The target is the UPF0250 protein E8K88_15000 from Comamonadaceae.

Target sequence: MTEQNTPQNSNDNPLDSVIEYPLDFPIKVMGLKSEEFLAAVKEIANKHDPEFDEATIELRDSREGKYQSVTITILATSRDHLDGIYRELTAHPLSKMVF

Starting nanobody, numbered sequentially along the chain: QVQLQESGGGLVQAGGSLRLSCAASGSTSSIIAMGWYRQAPGKEREFVAGITRDGFTDYADSVKGRFTISRDNAKNTVYLQMNSLKPEDTAVYYCAVNTDPIYAGVLRHAQFVDYWGQGTQVTVSS

A model of the two together, with the target as the first chain:
């Protein structure tokens, strides 16, 4: 008979025990470097955060210059809000990975 | 449920190396990303490195170039090779796992860590 007393991993996360929305939330998106990729990330950010400030975008190229990471900072209002933006970023064909 | 077992911590002189391991068991088919956090006394727990099932890696700036994360998917084990260790690397190192496909690769934010290990102490003496 297996023991049912497992740690509550969500309750054991010392960083999440008092996290409150809203908060500024950085999201790093990687894709093949192109103007189309950057534009897609900006469009999704603006869709999900009407006050998104494009001046806060951080861009970093891979060592080979083939990939680009685009970090957007959005004002997250709930877990459902984050879920929506992550789903759209992950589903976009130009997005290779979302962090 | 996923259970995590860290090993490989210890005492090492500055400039030295250690290799941490974290083996996962239980519902391991659900694991998407694995990685490491660390917490020094009196400080907040901070992201160190993460690796997705597909091998994409992410590093904190403070360890980039010195630490290397790797993963054996067949063994559900993540490794952290720590080279050129400095006294400021002294901390308890925690294994971290994400199992949510929406957030594949997201370990950089502790809110998305679904399972934590109990930690292993790394002490770097000067």
């Amino acid at each position: 008979m297996t023991e049912q007393n497992t740690p509550q991993n969500s309750n054991d996360n010392p960083l999440d025990s008092v996290i409150e929305y809203p908060l500024d939330f950085p999201i790093k998106v990687m894709g093949l470097k192109s103007e189309e990729f950057l534009a897609a990330v900006k469009e999704i950010a603006n869709k999900h955060d009407p006050e998104f400030d494009e001046a806060t975008i951080e861009l970093r190229d891979s060592r080979e210059g083939k990939y680009q990471s685009v970090t957007i900072t959005i004002l997250a209002t709930s877990r459902d809000h984050l879920d929506g933006i992550y789903r759209e970023l992950t589903a976009h064909p130009l997005s290779k990975m979302v962090f | 449920q996923v259970q995590l077992q860290e090993s490989g911590g210890g005492l090492v002189q500055a400039g030295g190396s250690l290799r941490l391991s974290c083996a996962a068991s239980g519902s391991t088919s659900s694991i998407i990303a694995m990685g490491w956090y660390r917490q020094a006394p009196g400080k907040e727990r901070e992201f160190v490195a993460g690796i997705t099932r597909d091998g994409f890696t992410d590093y904190a700036d403070s360890v980039k170039g010195r630490f290397t994360i790797s993963r054996d998917n067949a063994k559900n084990t993540v490794y952290l090779q720590m080279n050129s260790l400095k006294p400021e690397d002294t901390a308890v190192y925690y294994c971290a796992v994400n199992t949510d496909p929406i957030y594949a690769g997201v370990l950089r934010h502790a809110q998305f860590v679904d399972y934590w290990g109990q930690g292993t102490q790394v002490t770097v003496s000067s």

All structures and binding effects described here are computed, not measured.

The first trial combines T52L, Y103R, G105V and A110N. In this binder, these changes are predicted to reduce binding. Beforehand, Thr52 in CDR2 rests on the target's Met97. In CDR3, Tyr103 hydrogen-bonds to target Asp83, Gly105 grazes the target's last strand, and Ala110 meets target Leu15. The variant cannot be placed reliably on the target, and no single change can be blamed.

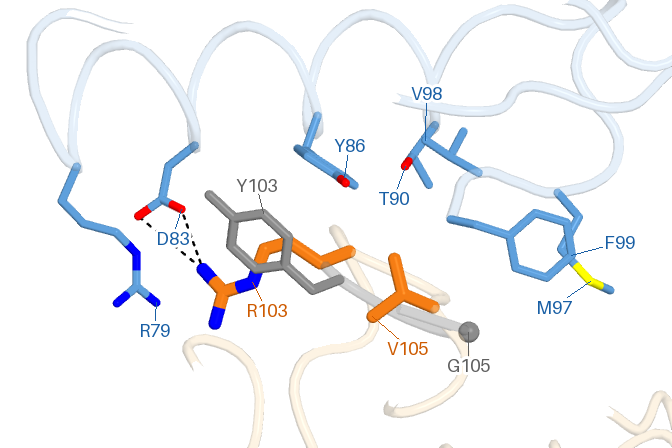
Y103R and G105V near target Asp83, Tyr86 and Phe99, with old side chains gray, new ones orange and target residues blue. Each close-up shows one of several predicted models, with close polar atoms joined by dashes; the text counts only contacts that most of the models share.

Introducing F112D into the starting binder greatly decreases its predicted affinity. Phe112 in CDR3 nestles among the target's Phe25, Arg79, Leu82 and Tyr86. No dependable structure emerges for the variant, but a short, charged aspartate probably cannot replace a ring in this largely nonpolar patch, even with an arginine nearby.

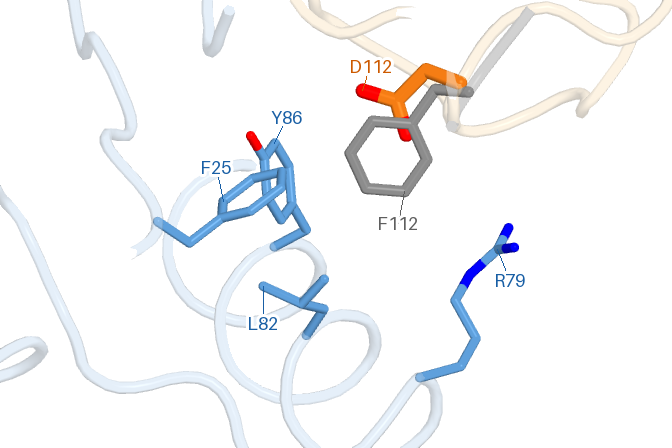
F112D laid onto the earlier pose, with target Phe25, Arg79, Leu82 and Tyr86.

Introduce D114A and what you get is an improvement in predicted binding. Neither side chain at this CDR3 position holds a steady contact. The binder shifts, so that its Ile102 trades target Tyr86 for Asp83 and its Phe112 leaves target Arg79 and Tyr86. These contacts do not explain the gain, but the variant becomes the running best.

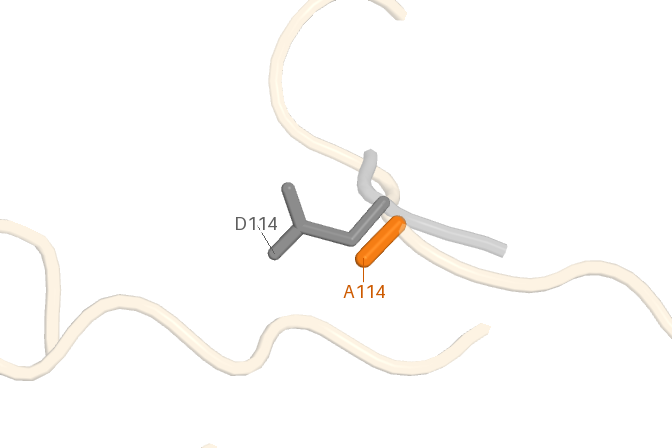
D114A, with no target residue close enough to be drawn.

In this binder, I102L boosts predicted binding. Ile102 in CDR3 lies against the target's helical residues Asp83 and Arg87, and leucine keeps both while also reaching target Tyr86. Leucine is the same size but branches farther from the backbone, which may fit this surface better. The change is carried forward.

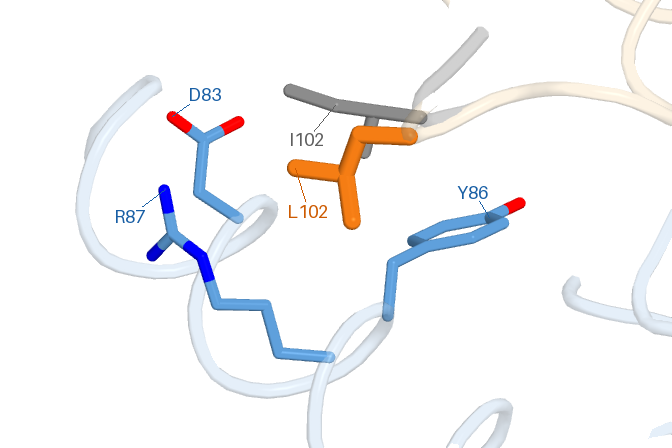
I102L beside target Asp83, Tyr86 and Arg87.

Introducing H109S into the running best decreases its modelled affinity. His109 in CDR3 sits against the target's Phe25 and Pro26 and hydrogen-bonds to that proline's backbone. Serine retains only the Phe25 contact, probably being too short to make the bond. The binder also moves, separating its Phe56 from target Met30.

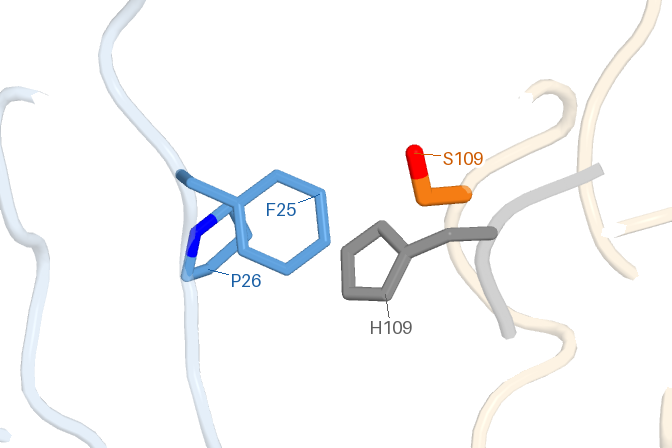
H109S beside target Phe25 and Pro26.

Introduce A114T and the result is a decline in predicted binding. The binder's Ala114 only brushes target Thr6, while threonine finds no lasting partner and the pose changes. The contacts offer no clear reason for the loss, and alanine stays.

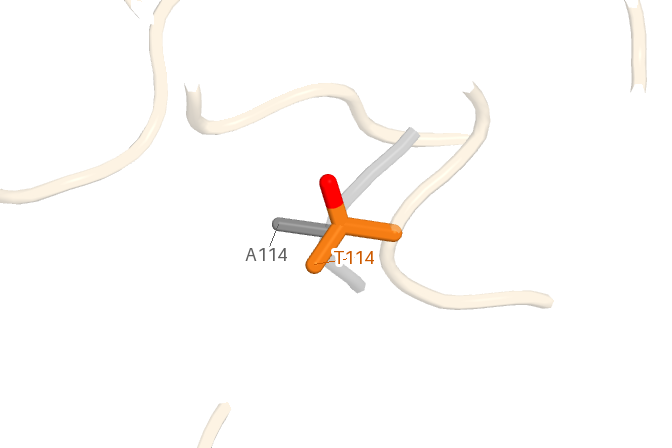
A114T, with no target residue within drawing range.

In this binder, L102I, L107G, R108Q and H109F together are predicted to reduce binding sharply, and no reliable pose emerges. These CDR3 changes undo the helpful leucine at 102 and remove the hydrogen-bonding ring at 109, either of which could hurt. They also replace Leu107, which has no stable target contact, and Arg108, which lies near target Lys28. Their separate effects cannot be told apart.

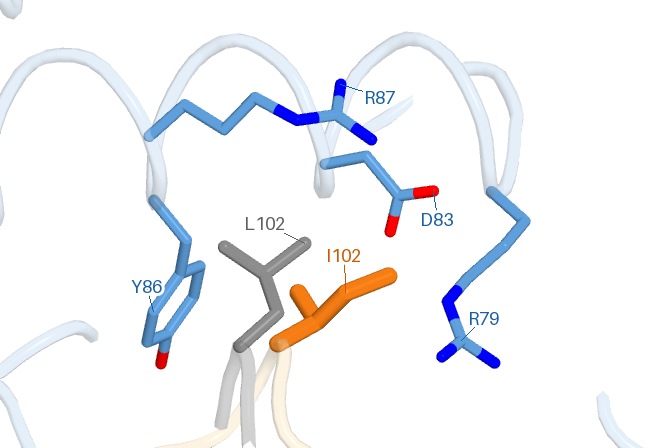
L102I laid onto the earlier pose, with target Arg79, Asp83, Tyr86 and Arg87.

Introducing R108G into the binder increases its predicted affinity. Arg108 holds a positive charge close to the target's Lys28, which is also positive. Glycine makes no steady contact, so the gain plausibly comes from relieving repulsion, although added loop flexibility may contribute as the binder resettles. This variant becomes the running best.

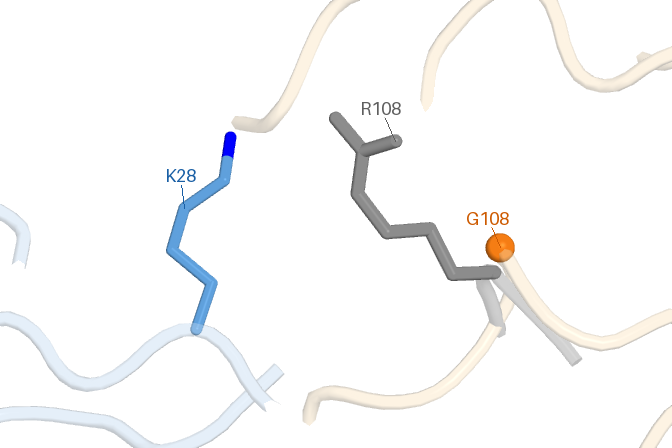
R108G near target Lys28.

Introduce F56W, L102K, Y103R and V106F, and what you get is a steep decline in computed binding. Arg103 forms a salt bridge with target Asp83, but it loses the tyrosine's hydrogen bonds and approaches the like charge of target Arg79. Lys102 all but leaves the target helix, Phe106 loses target Tyr86, and Trp56 exchanges target Lys96, Met97 and Phe99 for Tyr67. In the shifted pose, the salt bridge from binder Asp100 to target Arg79 also breaks. A new charge pair apparently cannot repay so much disruption.

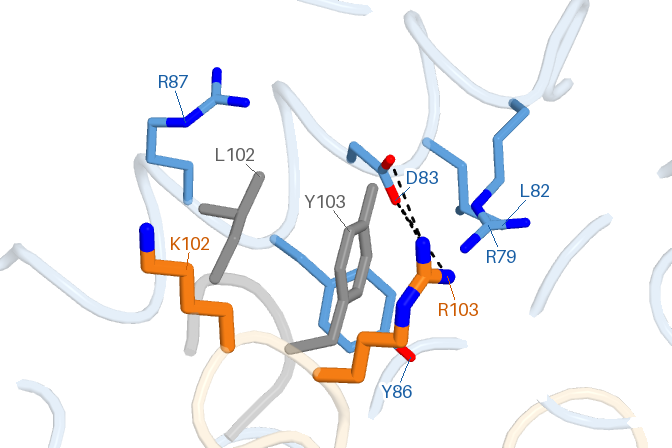
Y103R and L102K with target Arg79, Leu82, Asp83, Tyr86 and Arg87.

In the running best, F112Y strongly reduces predicted binding. Phe112 now touches the target's Ile19, Phe25 and Leu82, whereas tyrosine touches Phe25 and Arg79. The salt bridges from binder Asp61 and Asp100 to target Arg60 and Arg79, respectively, disappear, as does the contact of binder Phe56 with target Lys96. As with aspartate, a polar group seems unwelcome here, even on an intact ring.

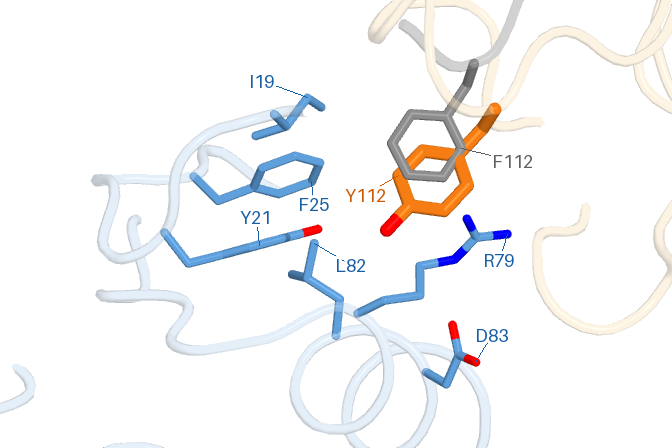
F112Y among target Ile19, Phe25, Arg79 and Leu82.

Introducing T57M, T99V, V106A and Q111I into the binder increases its computed affinity. Ile111 keeps the glutamine's contact with target Ile19 and adds target Phe25, a sensible match of nonpolar surfaces. Ala106 holds target Tyr86 but releases target Phe99. Binder position 57 still only skims the target, and binder position 99 still has no steady partner. Elsewhere, binder Phe56 and Phe112 lose target Lys96 and Leu82, respectively. No change is isolated as the cause, and all four are carried forward.

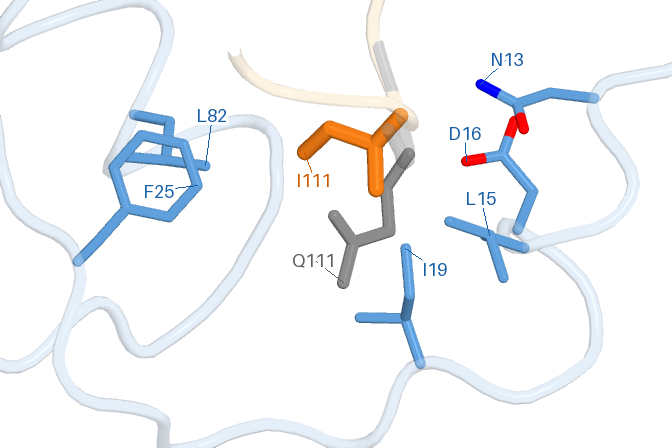
Q111I with target Leu15, Ile19, Phe25 and Leu82.

Introduce F56Y and there is no appreciable shift in predicted binding. Either ring at this CDR2 position lies on the target's Met30, Met97 and Phe99. The added hydroxyl appears tolerated here, unlike at binder position 112, but it brings no benefit and Phe56 stays.

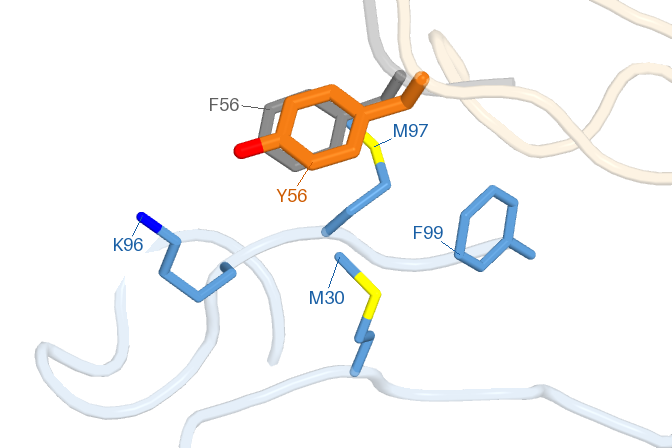
F56Y beside target Met30, Lys96, Met97 and Phe99.

In this binder, H109W is predicted to reduce binding greatly. Tryptophan still covers target Phe25 and Pro26, but the hydrogen bond to the proline's backbone is gone, the pose moves, and binder Ile111 loses target Phe25. Both a smaller and a larger replacement lose this bond, suggesting that histidine has the size and geometry to make it.

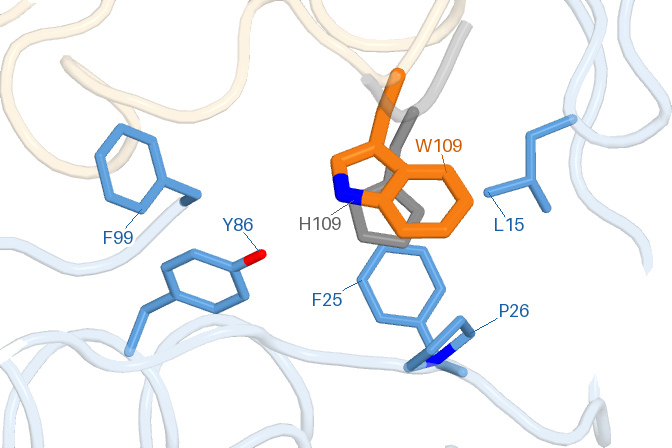
H109W with target Leu15, Phe25, Pro26, Tyr86 and Phe99.

Introducing A114D into the binder leaves its predicted affinity about the same. Alanine skirts target Ser10, Asn11 and Asp12, while aspartate just reaches target Asn5. Binder Phe56 and Phe112 regain target Lys96 and Tyr86, respectively. Alanine is retained, but its earlier advantage seems to depend on the surrounding design rather than on any fixed penalty for charge here.

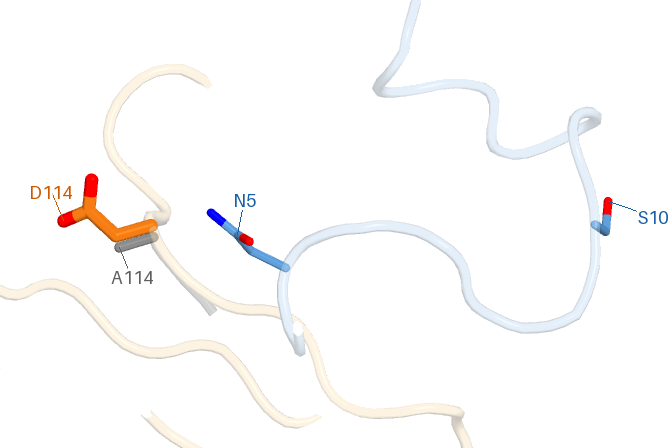
A114D near target Asn5 and Ser10.

Introduce Y115S and what you get is essentially no shift in modelled binding. Tyr115 in CDR3 leans on Ser10 in a target loop. Serine gives up that contact, while the binder adjusts and its Tyr103 picks up target Leu82. The loop contact is either minor or compensated, and the running best stands.

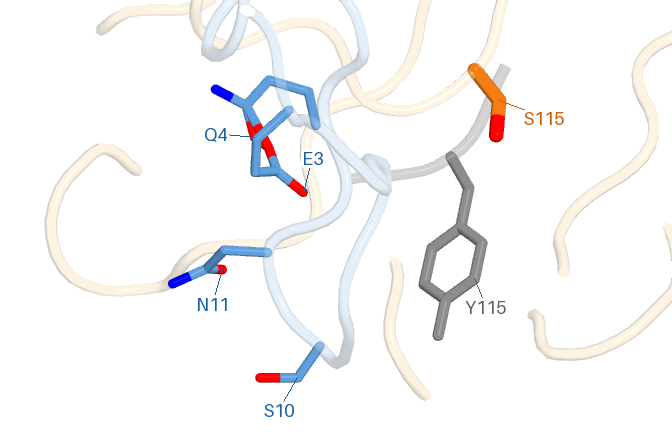
Y115S near target Glu3, Gln4, Ser10 and Asn11.

In this binder, Y115F does not noticeably alter predicted binding. Phenylalanine only grazes target Ser10 and Asn11, where tyrosine rests on Ser10. Neither the hydroxyl nor the ring appears essential, and Tyr115 remains.

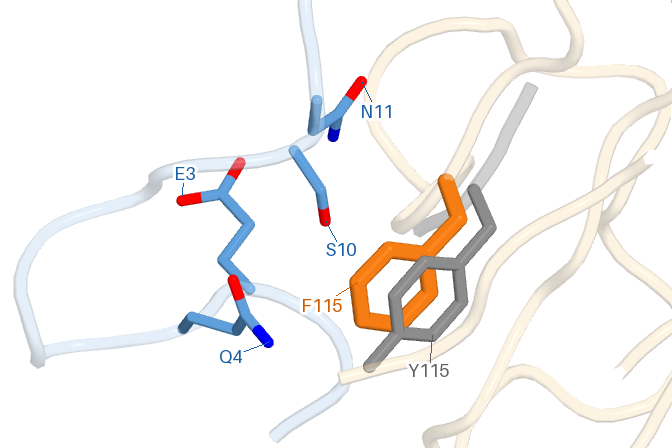
Y115F near target Glu3, Gln4, Ser10 and Asn11.

Introducing F56L, M57F, D100G and F112E into the binder greatly decreases its expected affinity, leaving no trustworthy pose. Beforehand, Met57 and Asp100 make only glancing contact, while Phe56 covers target Met30, Met97 and Phe99, and Phe112 meets target Phe25 and Arg79. Glutamate at 112 is a likely contributor given the F112D result, though this trial does not isolate it.

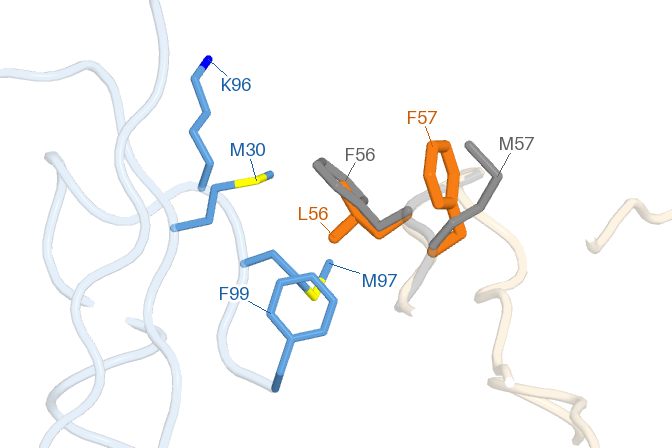
F56L and M57F laid onto the earlier pose, with target Met30, Lys96, Met97 and Phe99.

Introduce Y103V and you get a large decline in predicted binding. Tyr103 lies against target Asp83 and Tyr86 and hydrogen-bonds to both the side chain and the backbone of Asp83. Valine keeps only Tyr86, and although binder Phe112 also gains that contact, it apparently cannot make up for the lost reach and hydrogen bonds.

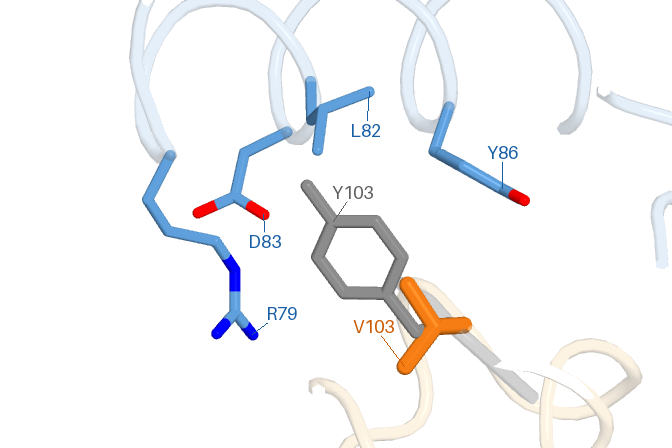
Y103V with target Arg79, Leu82, Asp83 and Tyr86.

The overall best design carries T57M, T99V, I102L, V106A, R108G, Q111I and D114A. It is predicted to bind far better than the starting nanobody, and its interface is modelled with confidence.

Final sequence: QVQLQESGGGLVQAGGSLRLSCAASGSTSSIIAMGWYRQAPGKEREFVAGITRDGFMDYADSVKGRFTISRDNAKNTVYLQMNSLKPEDTAVYYCAVNVDPLYAGALGHAIFVAYWGQGTQVTVSS

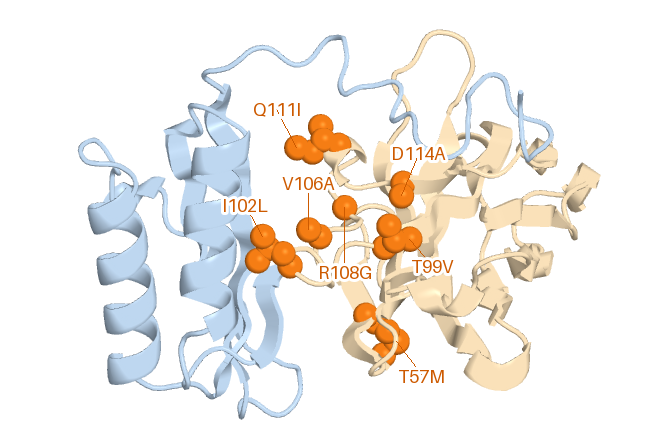
The final complex, with the target pale blue, the binder pale orange and side chains that differ from the start as orange spheres.

The predictions favor a binder anchored by three CDR3 residues: tyrosine at 103 to hydrogen-bond with target Asp83, histidine at 109 to reach the backbone of target Pro26, and phenylalanine at 112 against target Phe25. Around them, they favor leucine at 102 on the target helix and glycine in place of arginine at 108, near target Lys28. Isoleucine at 111 suits target Ile19 and Phe25, though its support comes only from a combined change. In CDR2, phenylalanine or tyrosine at 56 covers target Met30, Met97 and Phe99. Binder Asp58 and Asp61 form modelled salt bridges with target Lys28 and Arg60, respectively, but their importance is untested.

The predictions disfavor polar or charged groups at binder position 112, replacements that sacrifice the hydrogen bonds at 103 or 109, and threonine at 114. Position 115, beside the target's N-terminal loop, tolerates both a smaller and a less polar side chain.